User: The target is a DUF2505 family protein, or possibly one domain of it: MKIPSITFKAPEPELKVIKSVTVYISEKHSEMIIAPISKEPKDSYHYEQKDCEIIDLTSSTEIIGEAIKRNFNKFDIKEKKEGMGKKSDWPALKVSKEKSGRGFEEKYRRISIRGITDRNSTLKIETVMNLPIGIELTSTISAHCEPSELGNRILKIYRSEITERK
The starting binder is a nanobody, numbered sequentially rather than by an antibody scheme: QVQLQESGGGLVQAGGSLRLSCAASGSILRFWYMGWYRQAPGKQRELVAVIELSLIDYADSVKGRFTISRDNAKNTVYLQMDSLRPEDTAVYYCNAGNGPYYGGGYWGQGTQVTVSS

Predicted structure:
Amino acid sequence: MKIPSITFKAPEPELKVIKSVTVYISEKHSEMIIAPISKEPKDSYHYEQKDCEIIDLTSSTEIIGEAIKRNFNKFDIKEKKEGMGKKSDWPALKVSKEKSGRGFEEKYRRISIRGITDRNSTLKIETVMNLPIGIELTSTISAHCEPSELGNRILKIYRSEITERK
Amino acid sequence: QVQLQESGGGLVQAGGSLRLSCAASGSILRFWYMGWYRQAPGKQRELVAVIELSLIDYADSVKGRFTISRDNAKNTVYLQMDSLRPEDTAVYYCNAGNGPYYGGGYWGQGTQVTVSS
């Protein structure tokens, strides 16, 4: 049933913290892994939540953007006490098609999506490429963009090439 | 091979300043994160400051007194420490990596900072 009129709702309480989500893309494996992030309450540590989402890389940009927004909104502030004693736990790696951290880092490109301020109204999308030279790629986008715009932007950043002219 | 080398430690009176540097050498030209930890005798190593891409964050105990920065051309991270206190006395370690958690990857050997009253 559709609501027939626009209803004003009070804003939900905001986390007064810069939120983020991490995305891992592998063309070889044709997949995107989206890791929701938690922040430790009393320090600067961020860590991946247990339940990462996997999307086929051939999905529409709308599906990709919706998944990223969904997982960005899972950001929380939570003390990491589950599985005490497991220091090498890496949720995105565990759901990937790689067995080792080195293989995972080689086959998947990591992309950070993070609020610019603690209002999280504009997002900064960043990644690092180490070959053939060290390059950081950065793009900004409204947090209120259409899902397809976000999906398209992520794929463009992933597929960026550096062309040498001469 | 990646090596991290800290410098700039030493003895300073309370209220003074020091600037730590950490130069990275080897095959990795850009790190996802670089940061500083410190460890006082008998205490656990604690995160002091981190740069993750464009994100900069600090431990509450040093906010407003310490400033982290980086020079990508030199693959070097700095920690400017102002208004030093005796409780800042510790071995300061540089950390850099590309993995999922701060404190992974590569570590320097540390540099001693001693703040006398």
How does it sit?

Expert: All structures and binding outcomes here are computed, not measured. The binder's CDR1 lies against the target's strands around Ser112 and Val128 and the loop at Asn130. CDR2 meets target Arg114 and Glu126, CDR3 reaches target Asp89 and Trp90, and the framework touches target Ser44 and Tyr45.

User: The first round changes binder leucine 53 to threonine. This CDR2 leucine rests against target Glu126. What would you expect that to do to binding?

Expert: Probably weaken it. Thr53 still touches Glu126, but binder Leu29 loses its hold on target Asn130 and Ile133. A shorter, more polar side chain may support neighbouring CDR1 less well.

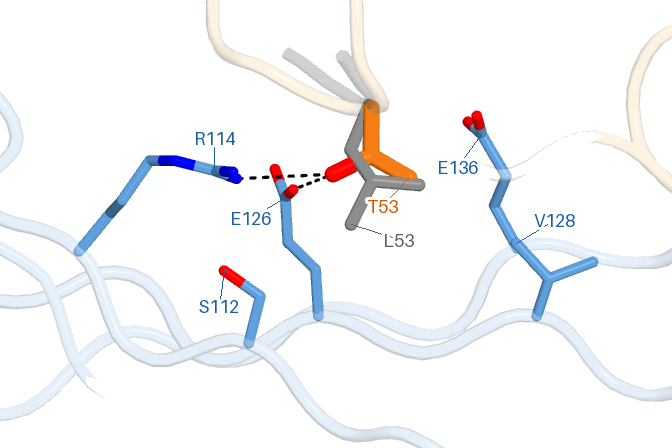
Binder leucine 53 to threonine near target Glu126 and Val128, with the old side chain gray, the new one orange and target residues blue. Only one of the repeated predictions is pictured each time, with dashes for its possible hydrogen bonds; a bond that most other predictions lack is treated as absent in the text.

User: In CDR1, Trp32 covers target Arg110, Ile111, Ser112 and Val128. Is binding preserved on changing tryptophan 32 to aspartate?

Expert: No, it is predicted to fall sharply. Asp32 forms a salt bridge with Arg110 but leaves the rest uncovered. A charge pair apparently cannot replace a broad ring lying across the strands.

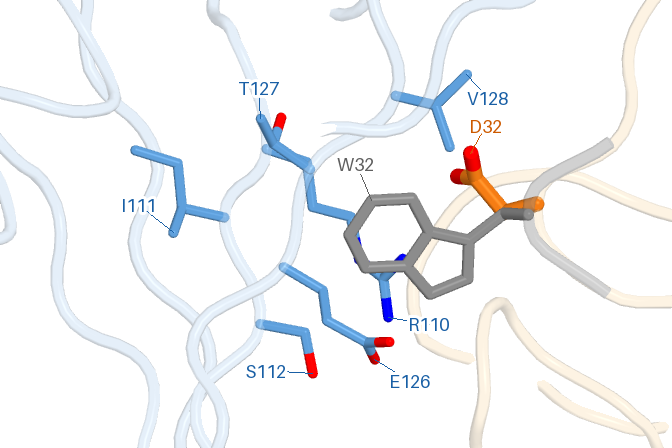
Binder tryptophan 32 to aspartate, with target Arg110, Ser112 and Val128.

User: What's the outcome of leucine 53 to phenylalanine with leucine 55 to isoleucine? These CDR2 residues touch target Glu126 and Arg114, respectively.

Expert: A large predicted reduction. Phe53 spreads onto target Thr127, Val128 and Glu136, and Ile55 stays by Arg114, but binder Ser54 loses its hydrogen bond to target Lys124. Added bulk or altered branching may disturb the loop; the two cannot be separated.

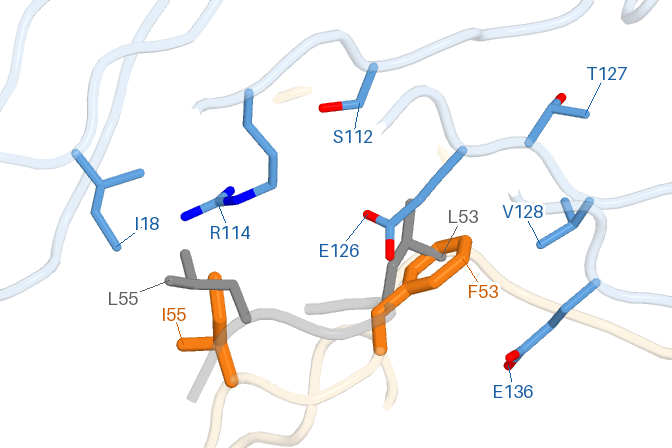
Binder leucine 53 to phenylalanine and leucine 55 to isoleucine, with target Arg114, Glu126 and Val128.

User: In CDR3, Tyr102 leans on target Tyr45. What should tyrosine 102 to phenylalanine do?

Expert: Probably nothing to predicted binding, so the starting design stays. Phe102 keeps Tyr45 and also touches target His46, suggesting the hydroxyl is dispensable.

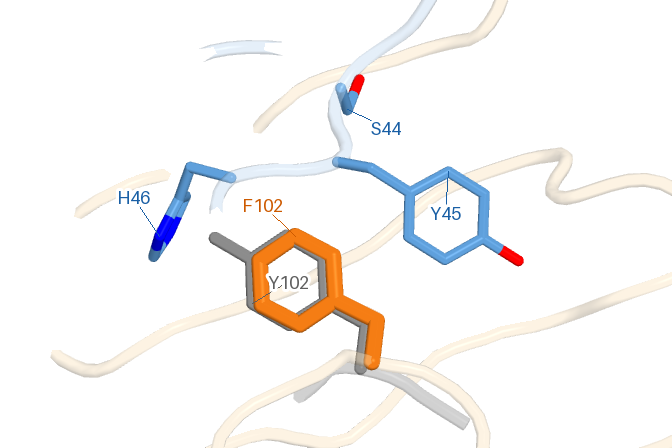
Binder tyrosine 102 to phenylalanine, with target Tyr45 and His46.

User: Does binding survive tryptophan 32 to leucine, at the position spanning target Arg110 to Ser112 and Val128?

Expert: It is reduced in the prediction. Leu32 reaches only Arg110, and the CDR1 backbone loses its hydrogen bonds to target Asn130. Hydrophobicity alone seems insufficient without tryptophan's size and flat shape.

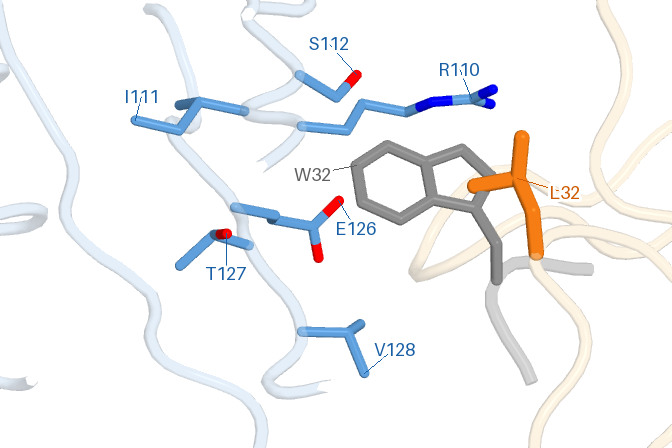
Binder tryptophan 32 to leucine, with target Arg110, Ser112 and Val128.

User: What comes of tyrosine 101 to arginine? This CDR3 tyrosine touches target Tyr47 and Asp89, hydrogen-bonding to the latter's backbone.

Expert: No meaningful predicted shift, and the change is not kept. Arg101 hydrogen-bonds to target Tyr45 and lies against the like-charged Lys80. Its new contacts may roughly offset those it gives up.

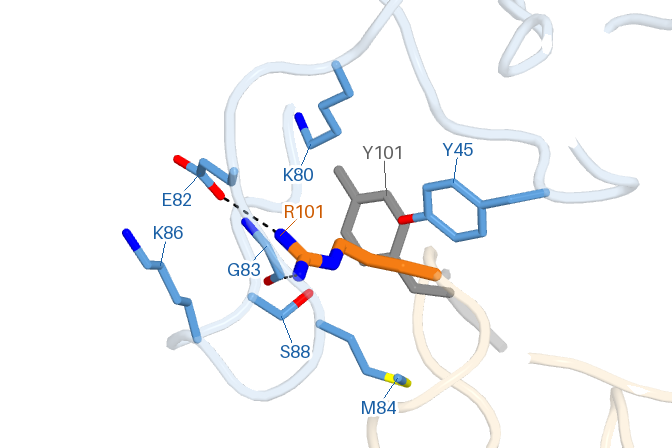
Binder tyrosine 101 to arginine, with target Tyr45 and Lys80.

User: Next come arginine 30 to isoleucine and tyrosine 101 to phenylalanine. In CDR1, Arg30 meets target Val128, Asn130, Gly134 and Glu136, while Tyr101 meets target Tyr47 and Asp89. What do you expect?

Expert: Probably stronger binding, and this becomes the best design so far. Ile30 keeps the backbone hydrogen bond to Asn130 and adds target Ile135, while Phe101 moves to target Gly85 and Lys86. Isoleucine plausibly suits that largely nonpolar patch, though this round cannot credit either change alone.

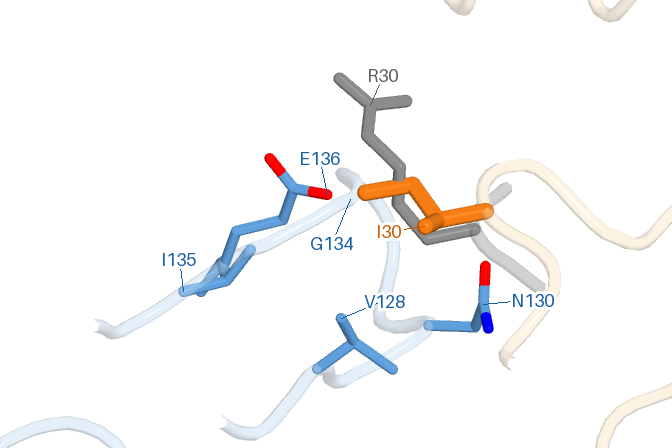
Binder arginine 30 to isoleucine, with target Val128, Ile135 and Glu136.

User: With those in place, is binding preserved by proline 100 to glycine? This CDR3 proline sits against target Trp90.

Expert: Preserved and improved, by prediction, so it is carried forward. Gly100 only grazes the target, but binder Phe101 now reaches Trp90, and binder Val50 meets target Ser44. Removing proline's rigid ring may let the loop settle closer.

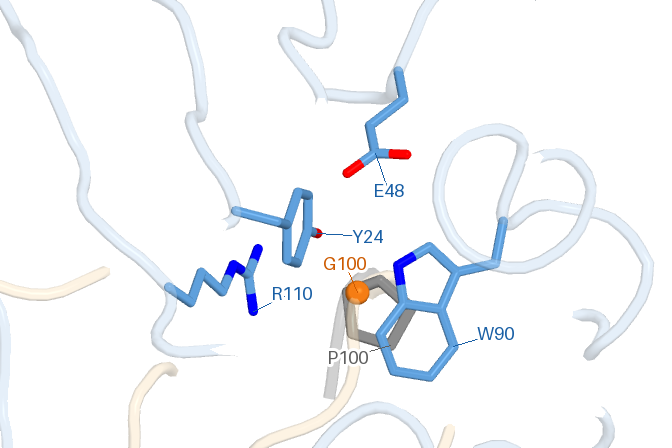
Binder proline 100 to glycine, with target Trp90 and Arg110.

User: What's the result of tryptophan 32 to valine? Here the ring covers target Arg110 to Ser112, Thr127 and Val128.

Expert: A large computed reduction. Val32 retains only Arg110, and binder Leu47 and Val50 come away from target Ser44. Valine is probably too small to span the patch.

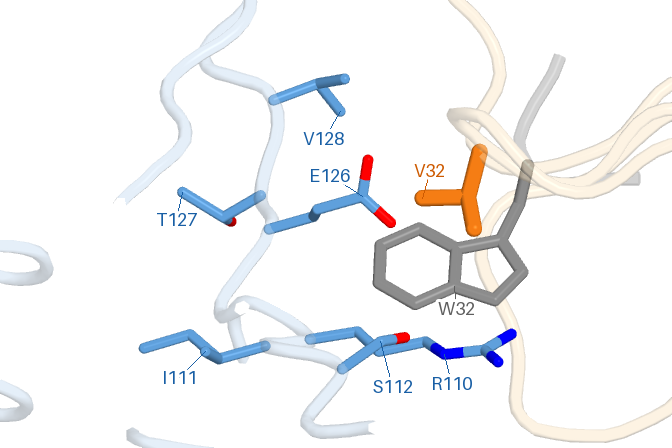
Binder tryptophan 32 to valine, with target Arg110, Ser112 and Val128.

User: How would leucine 53 to phenylalanine with leucine 55 to tryptophan affect binding? Leu53 touches target Glu126, and Leu55 target His46 and Arg114.

Expert: They probably weaken it. Phe53 shifts to target Val128 and Glu136, and Trp55 adds target Ile18, but binder Leu29 loses the target's Asn130 loop. The larger rings may displace CDR1, though neither is tested alone.

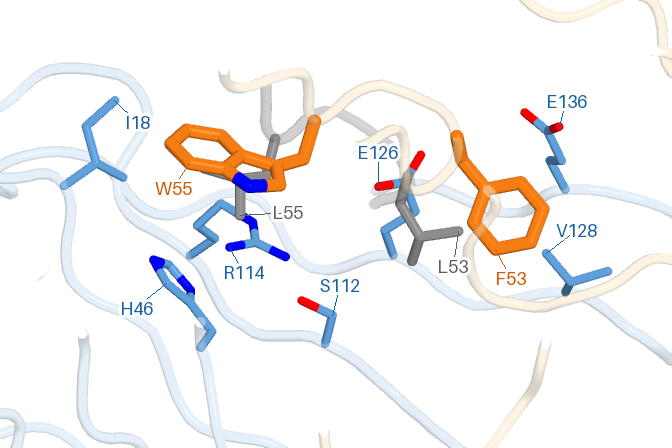
Binder leucine 53 to phenylalanine and leucine 55 to tryptophan, with target Ile18, Arg114 and Val128.

User: Does binding hold with glutamate 52 to aspartate and asparagine 98 to glutamine? In CDR2, Glu52 forms a salt bridge with target Arg114; in CDR3, Asn98 brushes target Glu105, Arg110 and Asn130.

Expert: No, it is predicted to drop steeply. Asp52 pairs with both arginines and Gln98 rests on Glu105, but the binder shifts and its Leu29 loses the target's Asn130 loop. Either altered length could cause the shift, even with the charge conserved.

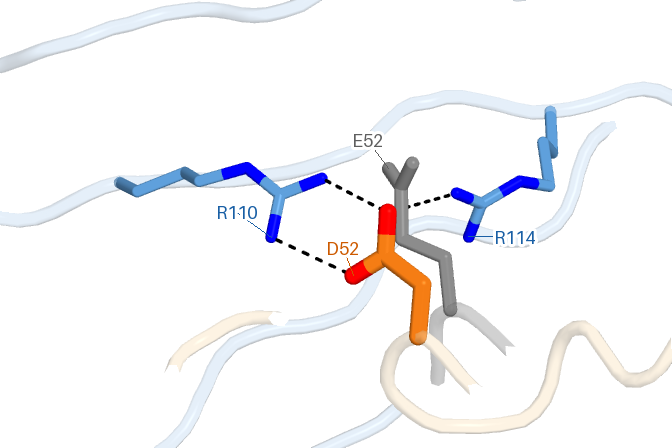
Binder glutamate 52 to aspartate, with target Arg110 and Arg114.

User: What results from valine 50 to alanine with phenylalanine 101 to tyrosine? In CDR2, Val50 touches target Ser44, while Phe101 lies along target Gly85 to Lys87 and Trp90.

Expert: A predicted reduction. Tyr101 adds target Asp89 and a hydrogen bond to the Lys87 backbone, but Ala50 has no lasting contact, and binder Glu52 trades target Arg114 for Arg110. Lost support at Ser44 may matter, but this pair alone cannot show that.

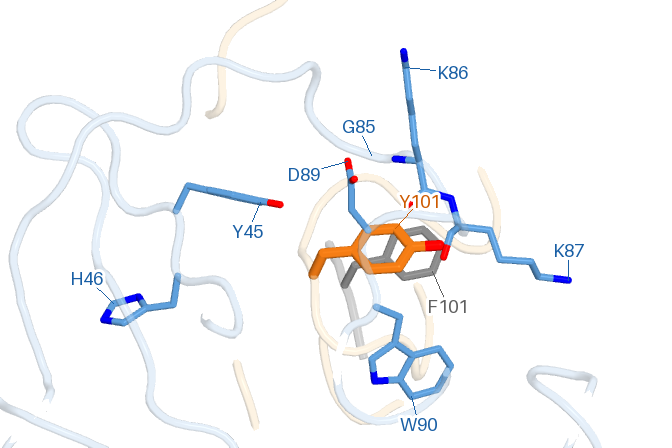
Binder phenylalanine 101 to tyrosine, with target Lys87, Asp89 and Trp90.

User: What would you expect from leucine 55 to arginine with tyrosine 102 to serine? Leu55 meets target His46 and Arg114, and Tyr102 target Tyr45 and His46.

Expert: Probably much weaker binding. Arg55 keeps its neighbours but brings positive charge near target Arg110 and Arg114, while Ser102 only skims target Tyr45 and Met84. Repulsion and the missing ring could both contribute.

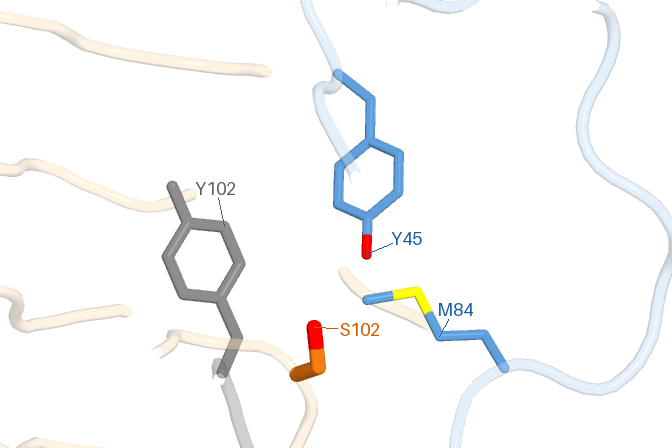
Binder tyrosine 102 to serine by target Tyr45 and Met84, with the old binder laid onto the new pose.

User: Gly100 lightly touches target Tyr24, Glu48, Trp90 and Arg110. Is binding preserved with glycine 100 to aspartate?

Expert: No, the predicted loss is large. Asp100 lies against Trp90, and CDR2 loses contacts with target Ser44 and His46. As with proline, the loop may fit less well without glycine's small size and freedom, and charge beside Trp90 could add a penalty.

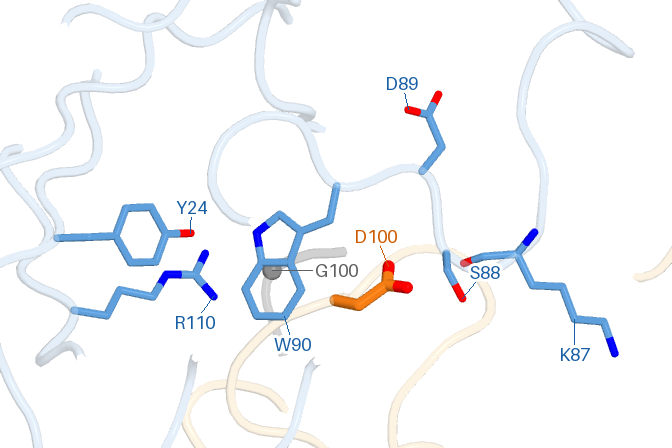
Binder glycine 100 to aspartate, with target Asp89, Trp90 and Arg110.

User: What's the outcome of glutamate 52 to asparagine with tyrosine 102 to tryptophan? Glu52 pairs with target Arg114, and Tyr102 rests on target Tyr45 and His46.

Expert: A large predicted reduction. The binder cannot be placed reliably, so there are no new contacts to interpret. Losing the charge or enlarging the ring might be responsible.

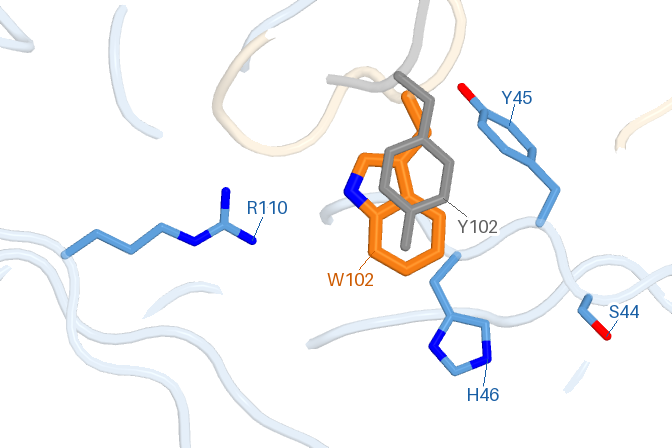
Binder tyrosine 102 to tryptophan, with target Tyr45 and His46.

User: What should phenylalanine 101 to tyrosine do by itself? The ring lies along target Gly85 to Lys87 and Trp90.

Expert: Probably strengthen binding, making this the best design so far. Tyr101 keeps those contacts and adds target Asp89, so its hydroxyl may suit this polar edge. That points to Ala50 as the liability in the earlier pairing. It also hints that Ile30 drove the gain it shared with Phe101, although Pro100 was present then.

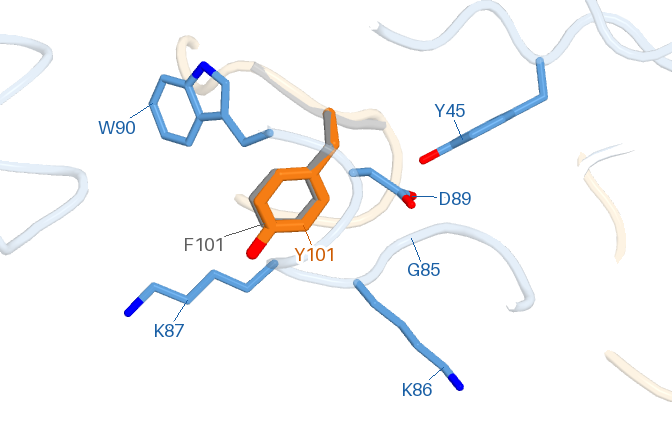
Binder phenylalanine 101 to tyrosine, with target Lys86, Asp89 and Trp90.

User: Is binding maintained with tryptophan 32 to asparagine, where the ring covers target Arg110 to Ser112 and Val128?

Expert: No, it is computed to be far weaker. Asn32 touches only Arg110, and CDR2 loses contacts with target Asp43, Ser44 and His46. A small polar group apparently leaves too much of the patch bare.

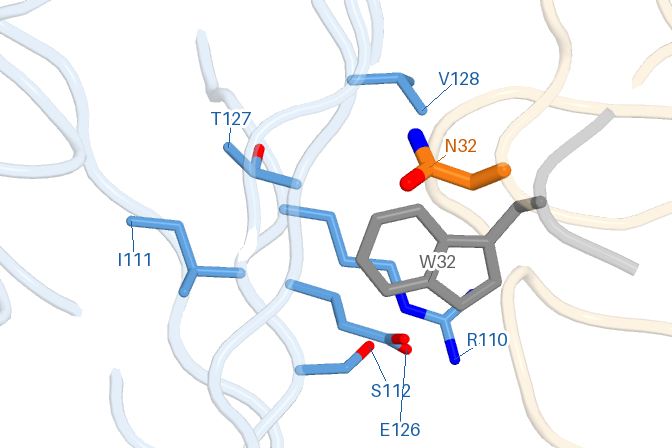
Binder tryptophan 32 to asparagine, with target Arg110, Ser112 and Val128.

User: What comes of isoleucine 30 to arginine with tryptophan 32 to phenylalanine? Ile30 meets target Val128, Asn130 and Gly134 to Glu136, while Trp32 covers target Arg110 to Ser112 and Val128.

Expert: A predicted reduction. Arg30 finds no stable partner, Phe32 reaches only Arg110, and binder Leu29 loses target Asn130 and Ile133. The smaller ring may fail to seat CDR1, but the arginine could share the blame.

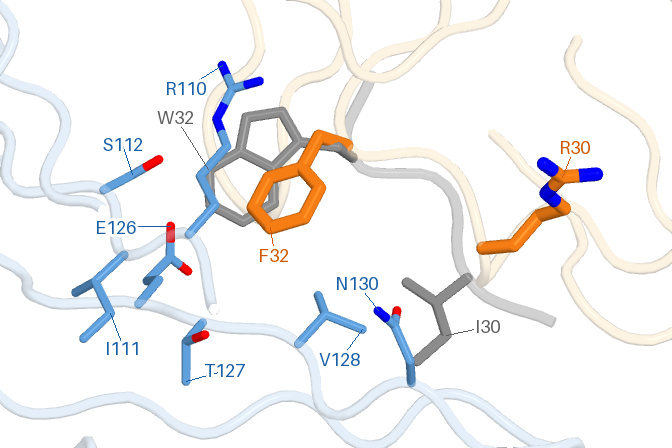
Binder tryptophan 32 to phenylalanine and isoleucine 30 to arginine, with target Arg110, Val128 and Asn130.

User: Which design is best overall?

Expert: The one carrying arginine 30 to isoleucine and proline 100 to glycine, with Tyr101 restored. It is predicted to bind far better than the start, with a confidently modelled interface.

Its sequence is: QVQLQESGGGLVQAGGSLRLSCAASGSILIFWYMGWYRQAPGKQRELVAVIELSLIDYADSVKGRFTISRDNAKNTVYLQMDSLRPEDTAVYYCNAGNGGYYGGGYWGQGTQVTVSS

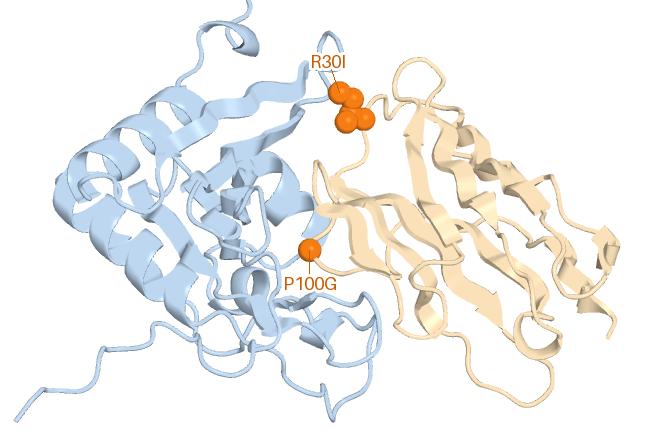
The whole final complex, target pale blue and binder pale orange, with side chains that differ from the start as orange spheres.

User: What does this target want from a binder?

Expert: The predictions favor a broad ring across the target's strands: binder Trp32 covers target Arg110 to Ser112 and Val128, and every replacement fares worse. Beside it, they favor nonpolar Leu29 and Ile30, whose backbones hydrogen-bond to target Asn130.

In CDR2, they favor Val50 against target Ser44, acidic Glu52 opposite target Arg114, and leucines at 53 and 55, with Ser54 hydrogen-bonding to target Glu126. Much of this evidence comes from paired changes, so individual preferences are less certain.

In CDR3, they favor flexible Gly100, Tyr101 against target Asp89 and Trp90, and tyrosine or phenylalanine at 102 against target Tyr45 and His46.

The predictions discourage shrinking binder position 32 or putting proline or aspartate at 100, and more tentatively, adding bulky rings at 53 and 55 or positive charge near the target's arginines. Extra local contacts tend not to help when the binder loses its hold elsewhere, especially at the target's Asn130 loop.